Substitutions in a minibinder against nucleoid-associated protein BSOLF_2762

Target, the bacterial nucleoid-associated protein BSOLF_2762: MNMQNMMKQVKKMQQEMEKAQEALKHKTVTGTAGGGAVQVEMNGHKEVLSIKLKQEVVDPEDLSMLEDLLVLAVNDALAKVDALAQEDLGKITGGLKLPGLF

Starting binder: SEELMREIEESAEMGLELLRRSRDPRHRQLLRVYRRFVAEFEGEAREAASILFGLMVNSQYGRDPADRERGKRLLRRYIEVLEEGMAREAAS

In silico complex, binder last:
């Protein structure tokens, strides 16, 4: 077993993760609800970039429906960001070889 | 120094605790990677592997930019500590 190789592999993992995290800023997803009547655009850092509503969901006498659809769309966007980030992490960590460990 | 090692261990534990308490799928996957990584070592090597991994996690996923920058700095410093220790053993 080689301590120096272990340290090198951790540092490489850190560098690849930092690179992937920076790349996530530039990736976007769209969360939707109500058949697309509510759309939330979010980047890979979970920043909401825009919200778009179709006029049909804007009803002053029924705000709870819009609120429910917004919750669903935001949560849909968050799930898509998680899936995107997990795929990148899996490629980085699963592709690294750990000489001296195996 | 004792103060440096305390900082290192605290930052590493912060990173590992983040993984253990998180429901984020990325962190859960990384916790599985952590367990496989440290399981390949015993004794002092396992302790070093755990600390190195925790520092890496905190450097990347720490709660705020200050924690992340501290994690990066302490990872570099801990590698230097380990290298110095190995050099002293080789000379003895």
């Amino acid at each position: 077993m080689n301590m120096q190789n272990m340290m090198k592999q951790v540092k490489k993992m850190q560098q690849e993760m930092e690179k992937a995290q920076e790349a996530l800023k530039h990736k976007t997803v769209t969360g939707t609800a109500g058949g697309g009547a509510v759309q939330v655009e979010m980047n890979g850092h979970k920043e909401v970039l825009s919200i778009k509503l179709k006029q049909e969901v804007v009803d002053p006498e029924d705000l709870s429906m819009l609120e429910d659809l917004l919750v669903l769309a935001v949560n849909d966007a968050l799930a898509k960001v998680d899936a995107l980030a997990q795929e990148d992490l899996g490629k980085i960590t699963g592709g690294l070889k750990l000489p001296g460990l195996f | 120094s004792e103060e440096l090692m305390r900082e290192i261990e605290e930052s590493a534990e912060m990173g590992l605790e983040l993984l253990r308490r998180s429901r984020d799928p990325r962190h859960r996957q990384l916790l599985r990677v952590y367990r496989r990584f440290v399981a390949e070592f015993e004794g002092e090597a396992r302790e070093a592997a755990s600390i190195l991994f925790g520092l890496m996690v905190n450097s990347q996923y720490g709660r705020d930019p200050a924690d992340r920058e501290r994690g990066k700095r302490l990872l570099r410093r801990y590698i230097e500590v380990l290298e110095e220790g190995m050099a002293r053993e080789a000379a003895s």

All structures and binding effects here are model predictions, and experiments might show otherwise.

(1) Ile79Val is made in the starting binder, the first reference, where Ile79 of helix 4 rests on target Met7. Predicted affinity is maintained. Valine still reaches Met7, suggesting that the extra carbon of isoleucine adds little. The reference is unchanged.

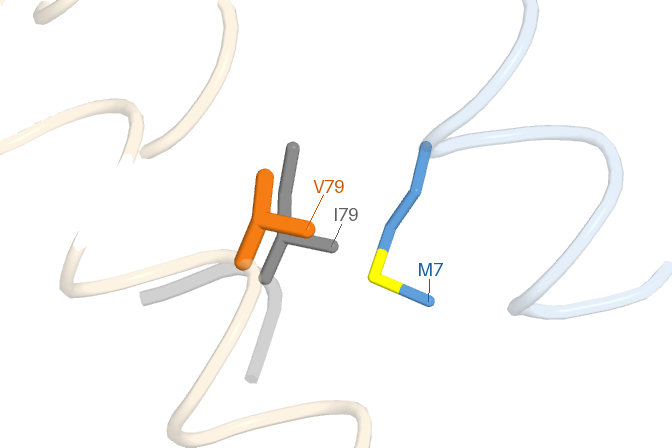
Ile79Val beside target Met7, with the old side chain gray, the new one orange and target residues blue. Dashes in these pictures mark polar contacts in a single prediction; only those that persist from model to model count as bonds in the text.

(2) Arg26Leu replaces a helix 2 arginine lying against target Ala85 and Gln86, near the like charge of target Lys46. The model reports greatly impaired binding. The mutant cannot be placed reliably on the target, so contacts offer no explanation.

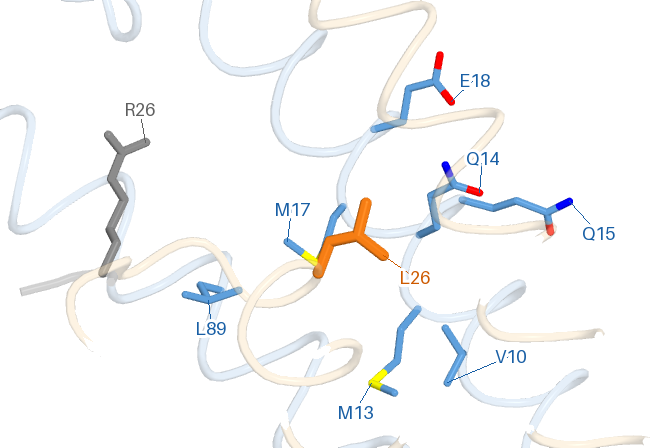
Arg26Leu, overlaid on the reference pose, with target residues including Met13, Met17 and Leu89.

(3) Glu40Asn+Ala49Tyr changes a glutamate that grazes target Met1 and an alanine seated against target Met6. The mutant is predicted to be less able to bind. Its placement is uncertain. Tyrosine may overfill a space suited to alanine, but neither substitution is tested alone.

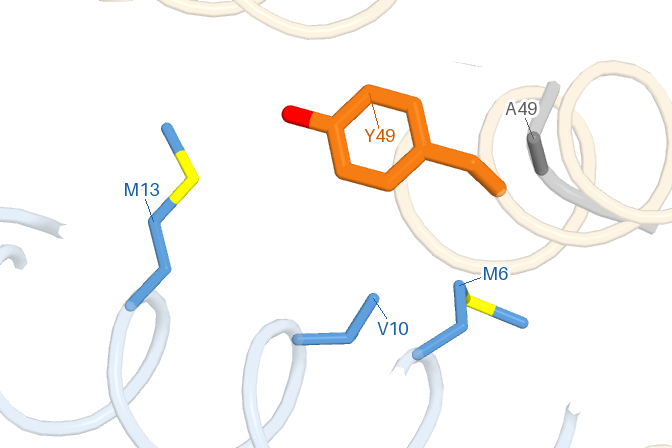
Ala49Tyr with target Met6, Val10 and Met13.

(4) Arg26Val alters the arginine that meets target Ala85 and Gln86 near Lys46. Predicted binding improves, and this mutant becomes the reference. Valine keeps both contacts and plausibly relieves charge repulsion. Since leucine also removes the charge, the compact shape of valine probably matters too.

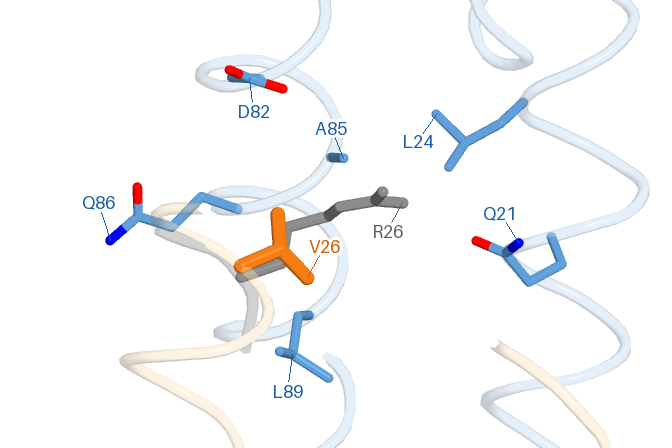
Arg26Val with target Asp82, Ala85, Gln86 and Leu89.

(5) Met56Tyr replaces a helix 3 methionine lying across target Met13, Gln14 and Met17. Modelled binding is impaired. Tyrosine retains only Met17, and binder Val26, Phe37 and Gln60 also lose contacts. A rigid ring seems to follow this surface less well than a flexible chain.

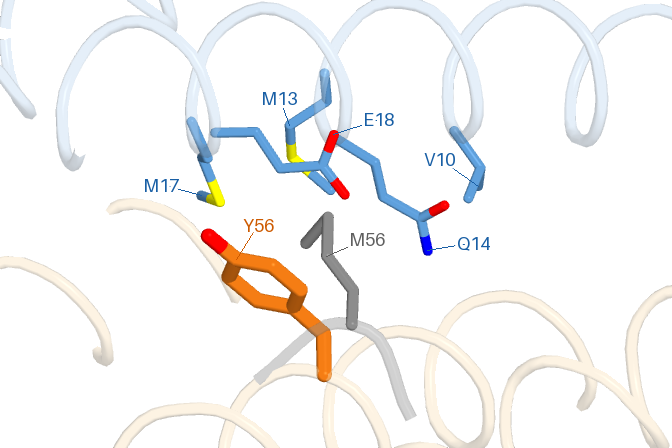
Met56Tyr with target Met13, Gln14 and Met17.

(6) Leu75Thr changes a helix 4 leucine that leans on target Gln14. Computed affinity decreases sharply. No dependable complex emerges, leaving the cause open. The shorter, polar threonine, a poorer helix former, may unsettle the local structure.

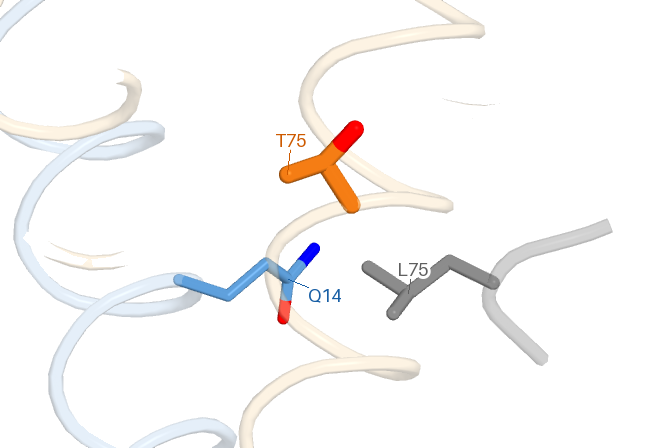
Leu75Thr, overlaid on the reference pose, with target Gln14.

(7) Leu30Ile reshapes a helix 2 side chain bridging target Met17 and Leu89. The model indicates impaired binding. Isoleucine reaches only Met17, and binder Val26 parts from target Gln86. Branching closer to the backbone apparently spoils the bridge, although the residue remains hydrophobic.

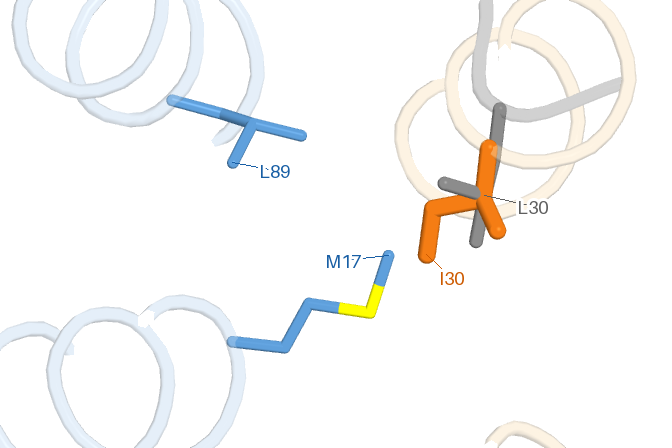
Leu30Ile with target Met17 and Leu89.

(8) In Phe37Met+Phe41Tyr+Leu52Met, all the original residues contact target Met6. Phe37 also meets target Val10 and Leu98, Phe41 target Met1, and Leu52 target Val10. The mutant is expected to bind less well. Met37 loses Met6 and only skims its other partners, whereas Tyr41 adds target Pro99 and Met52 adds target Met7. Loss of the ring at position 37 is a plausible cause, though not an isolated one.

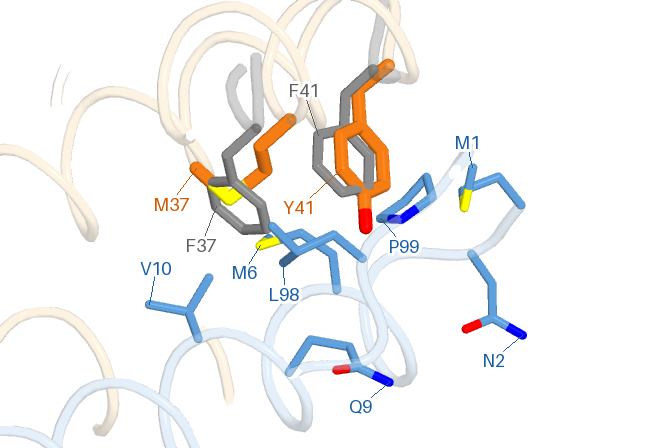
Phe37Met+Phe41Tyr with target Met1, Met6, Val10, Leu98 and Pro99.

(9) Ala45Asp changes a helix 3 alanine in marginal contact with target Met3 and Met6. Predicted binding improves, giving a new reference. Aspartate is equally peripheral, so its contacts do not explain the gain. Elsewhere, binder Gln29 settles against target Gln86 and hydrogen-bonds to its backbone, and binder Leu52 reaches target Met7. Binder Val26 leaves Gln86, and binder Glu83 loses a salt bridge to target Lys11.

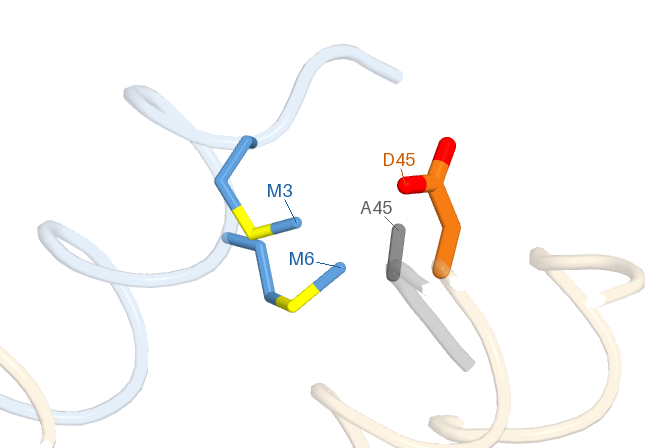
Ala45Asp with target Met3 and Met6.

(10) Phe53Leu+Ser59Tyr alters helix 3, where Phe53 rests on target Met13 and Ser59 brushes target Gln14. Computed binding is severely impaired. Leu53 shifts to target Val10, while Tyr59 hydrogen-bonds to target Gln14 and Glu18. The contacts just gained by binder Gln29 and Leu52 disappear. The new hydrogen bonds seem unable to offset the disturbed packing, and either substitution could be responsible.

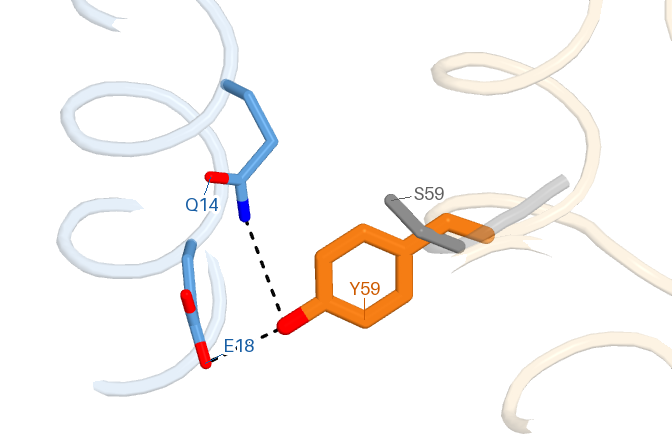
Ser59Tyr with target Gln14 and Glu18.

(11) Arg36Glu+Met86Glu replaces an arginine against target Leu101 and a methionine spanning target Met3, Gln4 and Met7. Predicted affinity is maintained, and the reference stands. Glu36 forms a salt bridge with target Lys97, while Glu86 keeps only target Met3. The gains and losses may cancel.

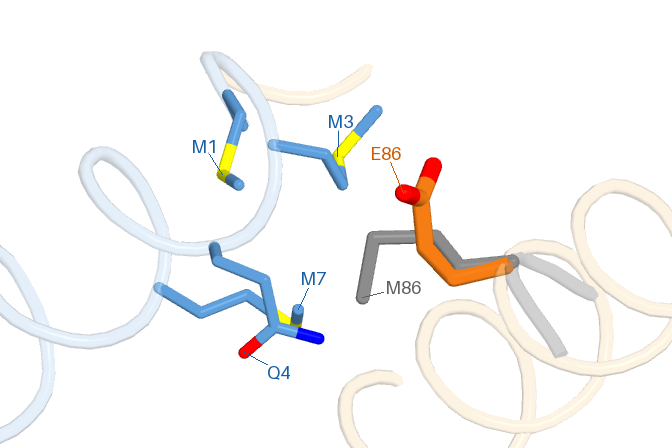
Met86Glu with target Met1, Met3, Gln4 and Met7.

(12) Phe41Tyr+Arg76Asp changes a loop phenylalanine touching target Met1 and Met6, and a helix 4 arginine with no persistent partner on the target. The model reports improved binding, and both substitutions enter the reference. Tyr41 keeps Met6, and Asp76 forms a salt bridge with target Lys11. Reversing the charge opposite that lysine is the likelier source of the gain, although the pair is not separated.

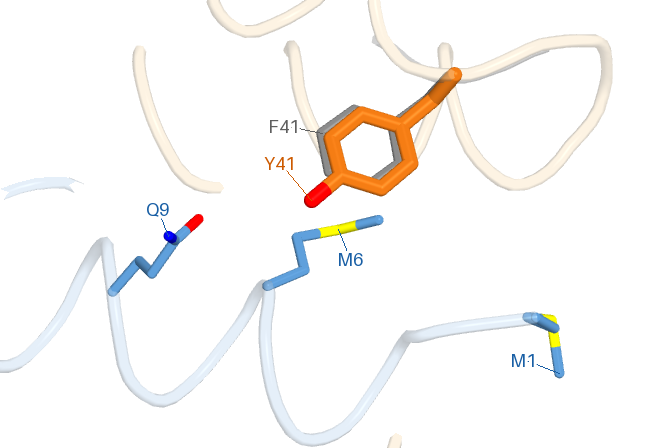
Phe41Tyr with target Met1, Met6 and Gln9.

(13) Gln29Leu+Leu30Ile+Leu75Ser affects helices 2 and 4. Binder Gln29 hydrogen-bonds to target Gln86 and, like Leu30, touches target Leu89, while Leu75 meets target Gln14. The mutant is predicted to be far less able to bind. Leu29 and Ile30 retain Leu89, but the hydrogen bonds vanish and Ser75 scarcely reaches Gln14. Each substitution may contribute, consistent with the earlier losses at positions 30 and 75.

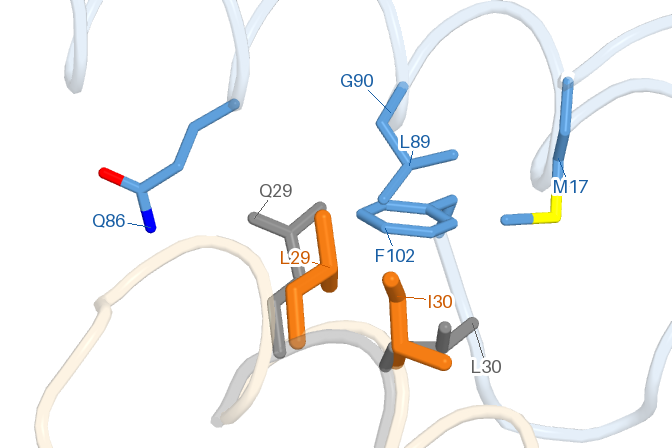
Gln29Leu+Leu30Ile with target Met17, Gln86 and Leu89.

(14) Leu75Phe+Leu82Phe enlarges helix 4 leucines, the first against target Gln14 and the second against target Met3 and Met7. Modelled binding deteriorates. Phe75 adds target Val10 and Lys11, and Phe82 adds target Gln4. However, binder Asp76 loses its salt bridge, and binder Ile79 and Glu83 leave Met7. The rings may gain their contacts by holding neighbours away from the target.

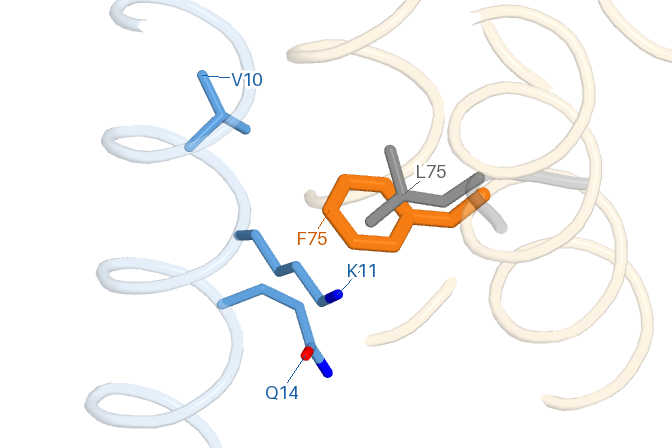
Leu75Phe with target Val10, Lys11 and Gln14.

(15) Asp45Met replaces an aspartate that now lies against target Met1. Predicted binding is preserved, and the reference keeps aspartate. Methionine contacts target Asn2, Met3 and Met6, suggesting that this position does not strictly require a negative charge.

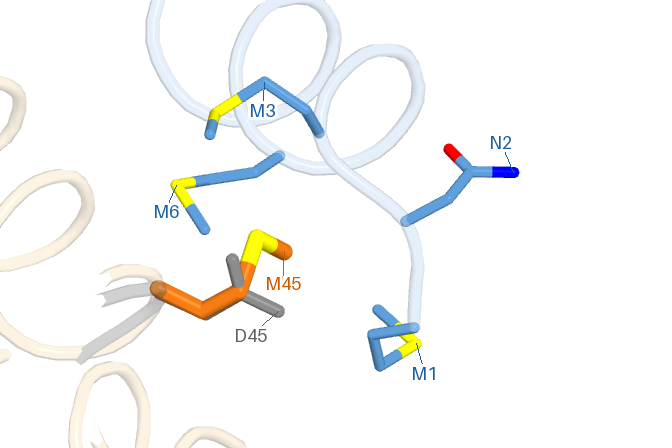
Asp45Met with target Met1, Asn2, Met3 and Met6.

(16) Arg36Glu, now made alone, changes the arginine beside target Leu101. Computed affinity is maintained, and the substitution is not carried forward. Glutamate finds no lasting target partner, and binder Phe37 loses target Leu98. These contacts with the target's C-terminal loop appear dispensable in this background.

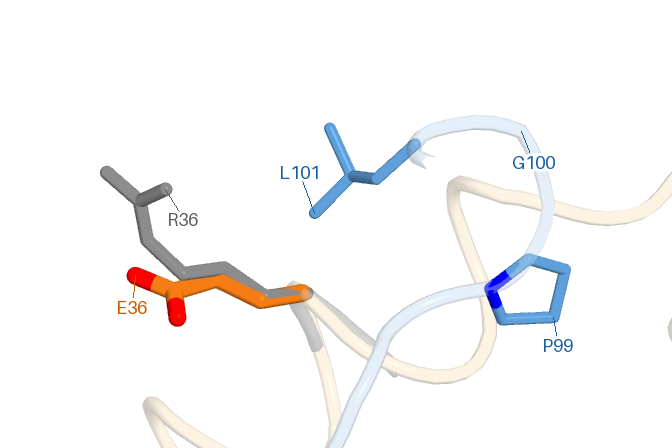
Arg36Glu with target Pro99, Gly100 and Leu101.

(17) Glu40Met+Gln60Val+Gly85Arg replaces a glutamate on target Pro99, a glutamine on target Met17 and a glycine without stable target contact. The model indicates improved binding, and the mutant becomes the reference. Met40 spans target Met1, Leu98 and Pro99, Val60 meets target Met17 and Glu18, and Arg85 remains unengaged. New hydrogen bonds join binder Arg36 to the Pro99 backbone and binder Ser59 to target Gln14. Nonpolar side chains probably suit these largely hydrophobic patches, but no single substitution can be credited.

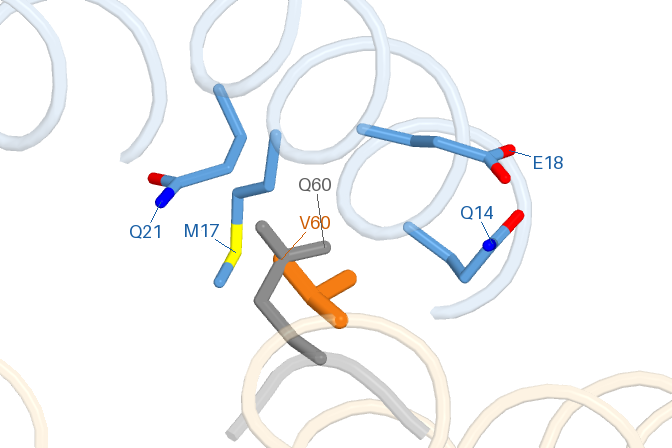
Gln60Val with target Gln14, Met17, Glu18 and Gln21.

(18) Val26Tyr+Asp45Arg changes a valine against target Ala85 and an aspartate at the fringe of target Met1, Met3 and Met6. The mutant is expected to bind less well. Tyr26 adds target Leu89 and Arg45 stays peripheral, while binder Leu30 loses target Met17. Crowding at position 26 would agree with the leucine result, though the charge reversal may also matter.

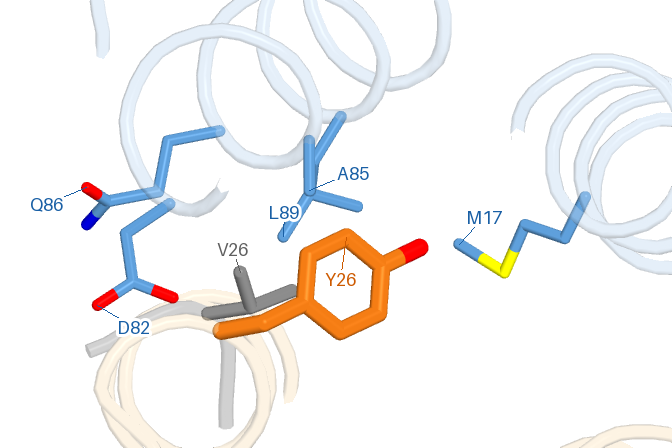
Val26Tyr with target Met17, Ala85, Gln86 and Leu89.

The best design overall is mutant 17, which differs from the start by Arg26Val+Glu40Met+Phe41Tyr+Ala45Asp+Gln60Val+Arg76Asp+Gly85Arg. It is predicted to bind far better, and its interface is modelled with confidence.

Final binder: SEELMREIEESAEMGLELLRRSRDPVHRQLLRVYRRFVAMYEGEDREAASILFGLMVNSVYGRDPADRERGKRLLDRYIEVLEERMAREAAS

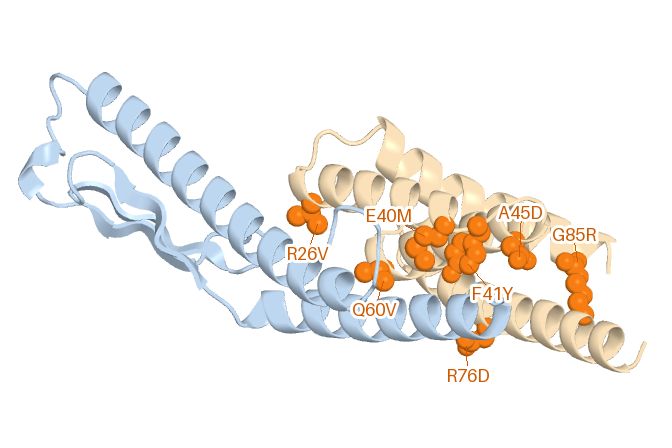
The final complex, with the target pale blue, the binder pale orange and side chains that differ from the start as orange spheres.

The predictions favor a hydrophobic binder face fitted to the target's methionine-rich stripe of Met3, Met6, Met7, Val10, Met13 and Met17. Binder Phe37, Ala49, Leu52, Phe53, Met56, Ile79 and Leu82 line this face. Single substitutions support flexible methionine at 56, leucine at 30 and 75, and compact, uncharged valine at 26. Combined substitutions suggest, less firmly, aromatic rings at 37 and 53, a small residue at 49, and nonpolar residues at 40 and 60.

Around this core, the favored designs carry matched polar groups: binder Asp76 opposite target Lys11, binder Gln29 opposite target Gln86, and binder Ser59 opposite target Gln14. Binder positions 36, 45 and 79 tolerate some variation. The predictions argue against larger side chains at 26, isoleucine at 30, small polar residues at 75, and new aromatic rings in the closely packed centre, where added contacts can come at the expense of existing ones.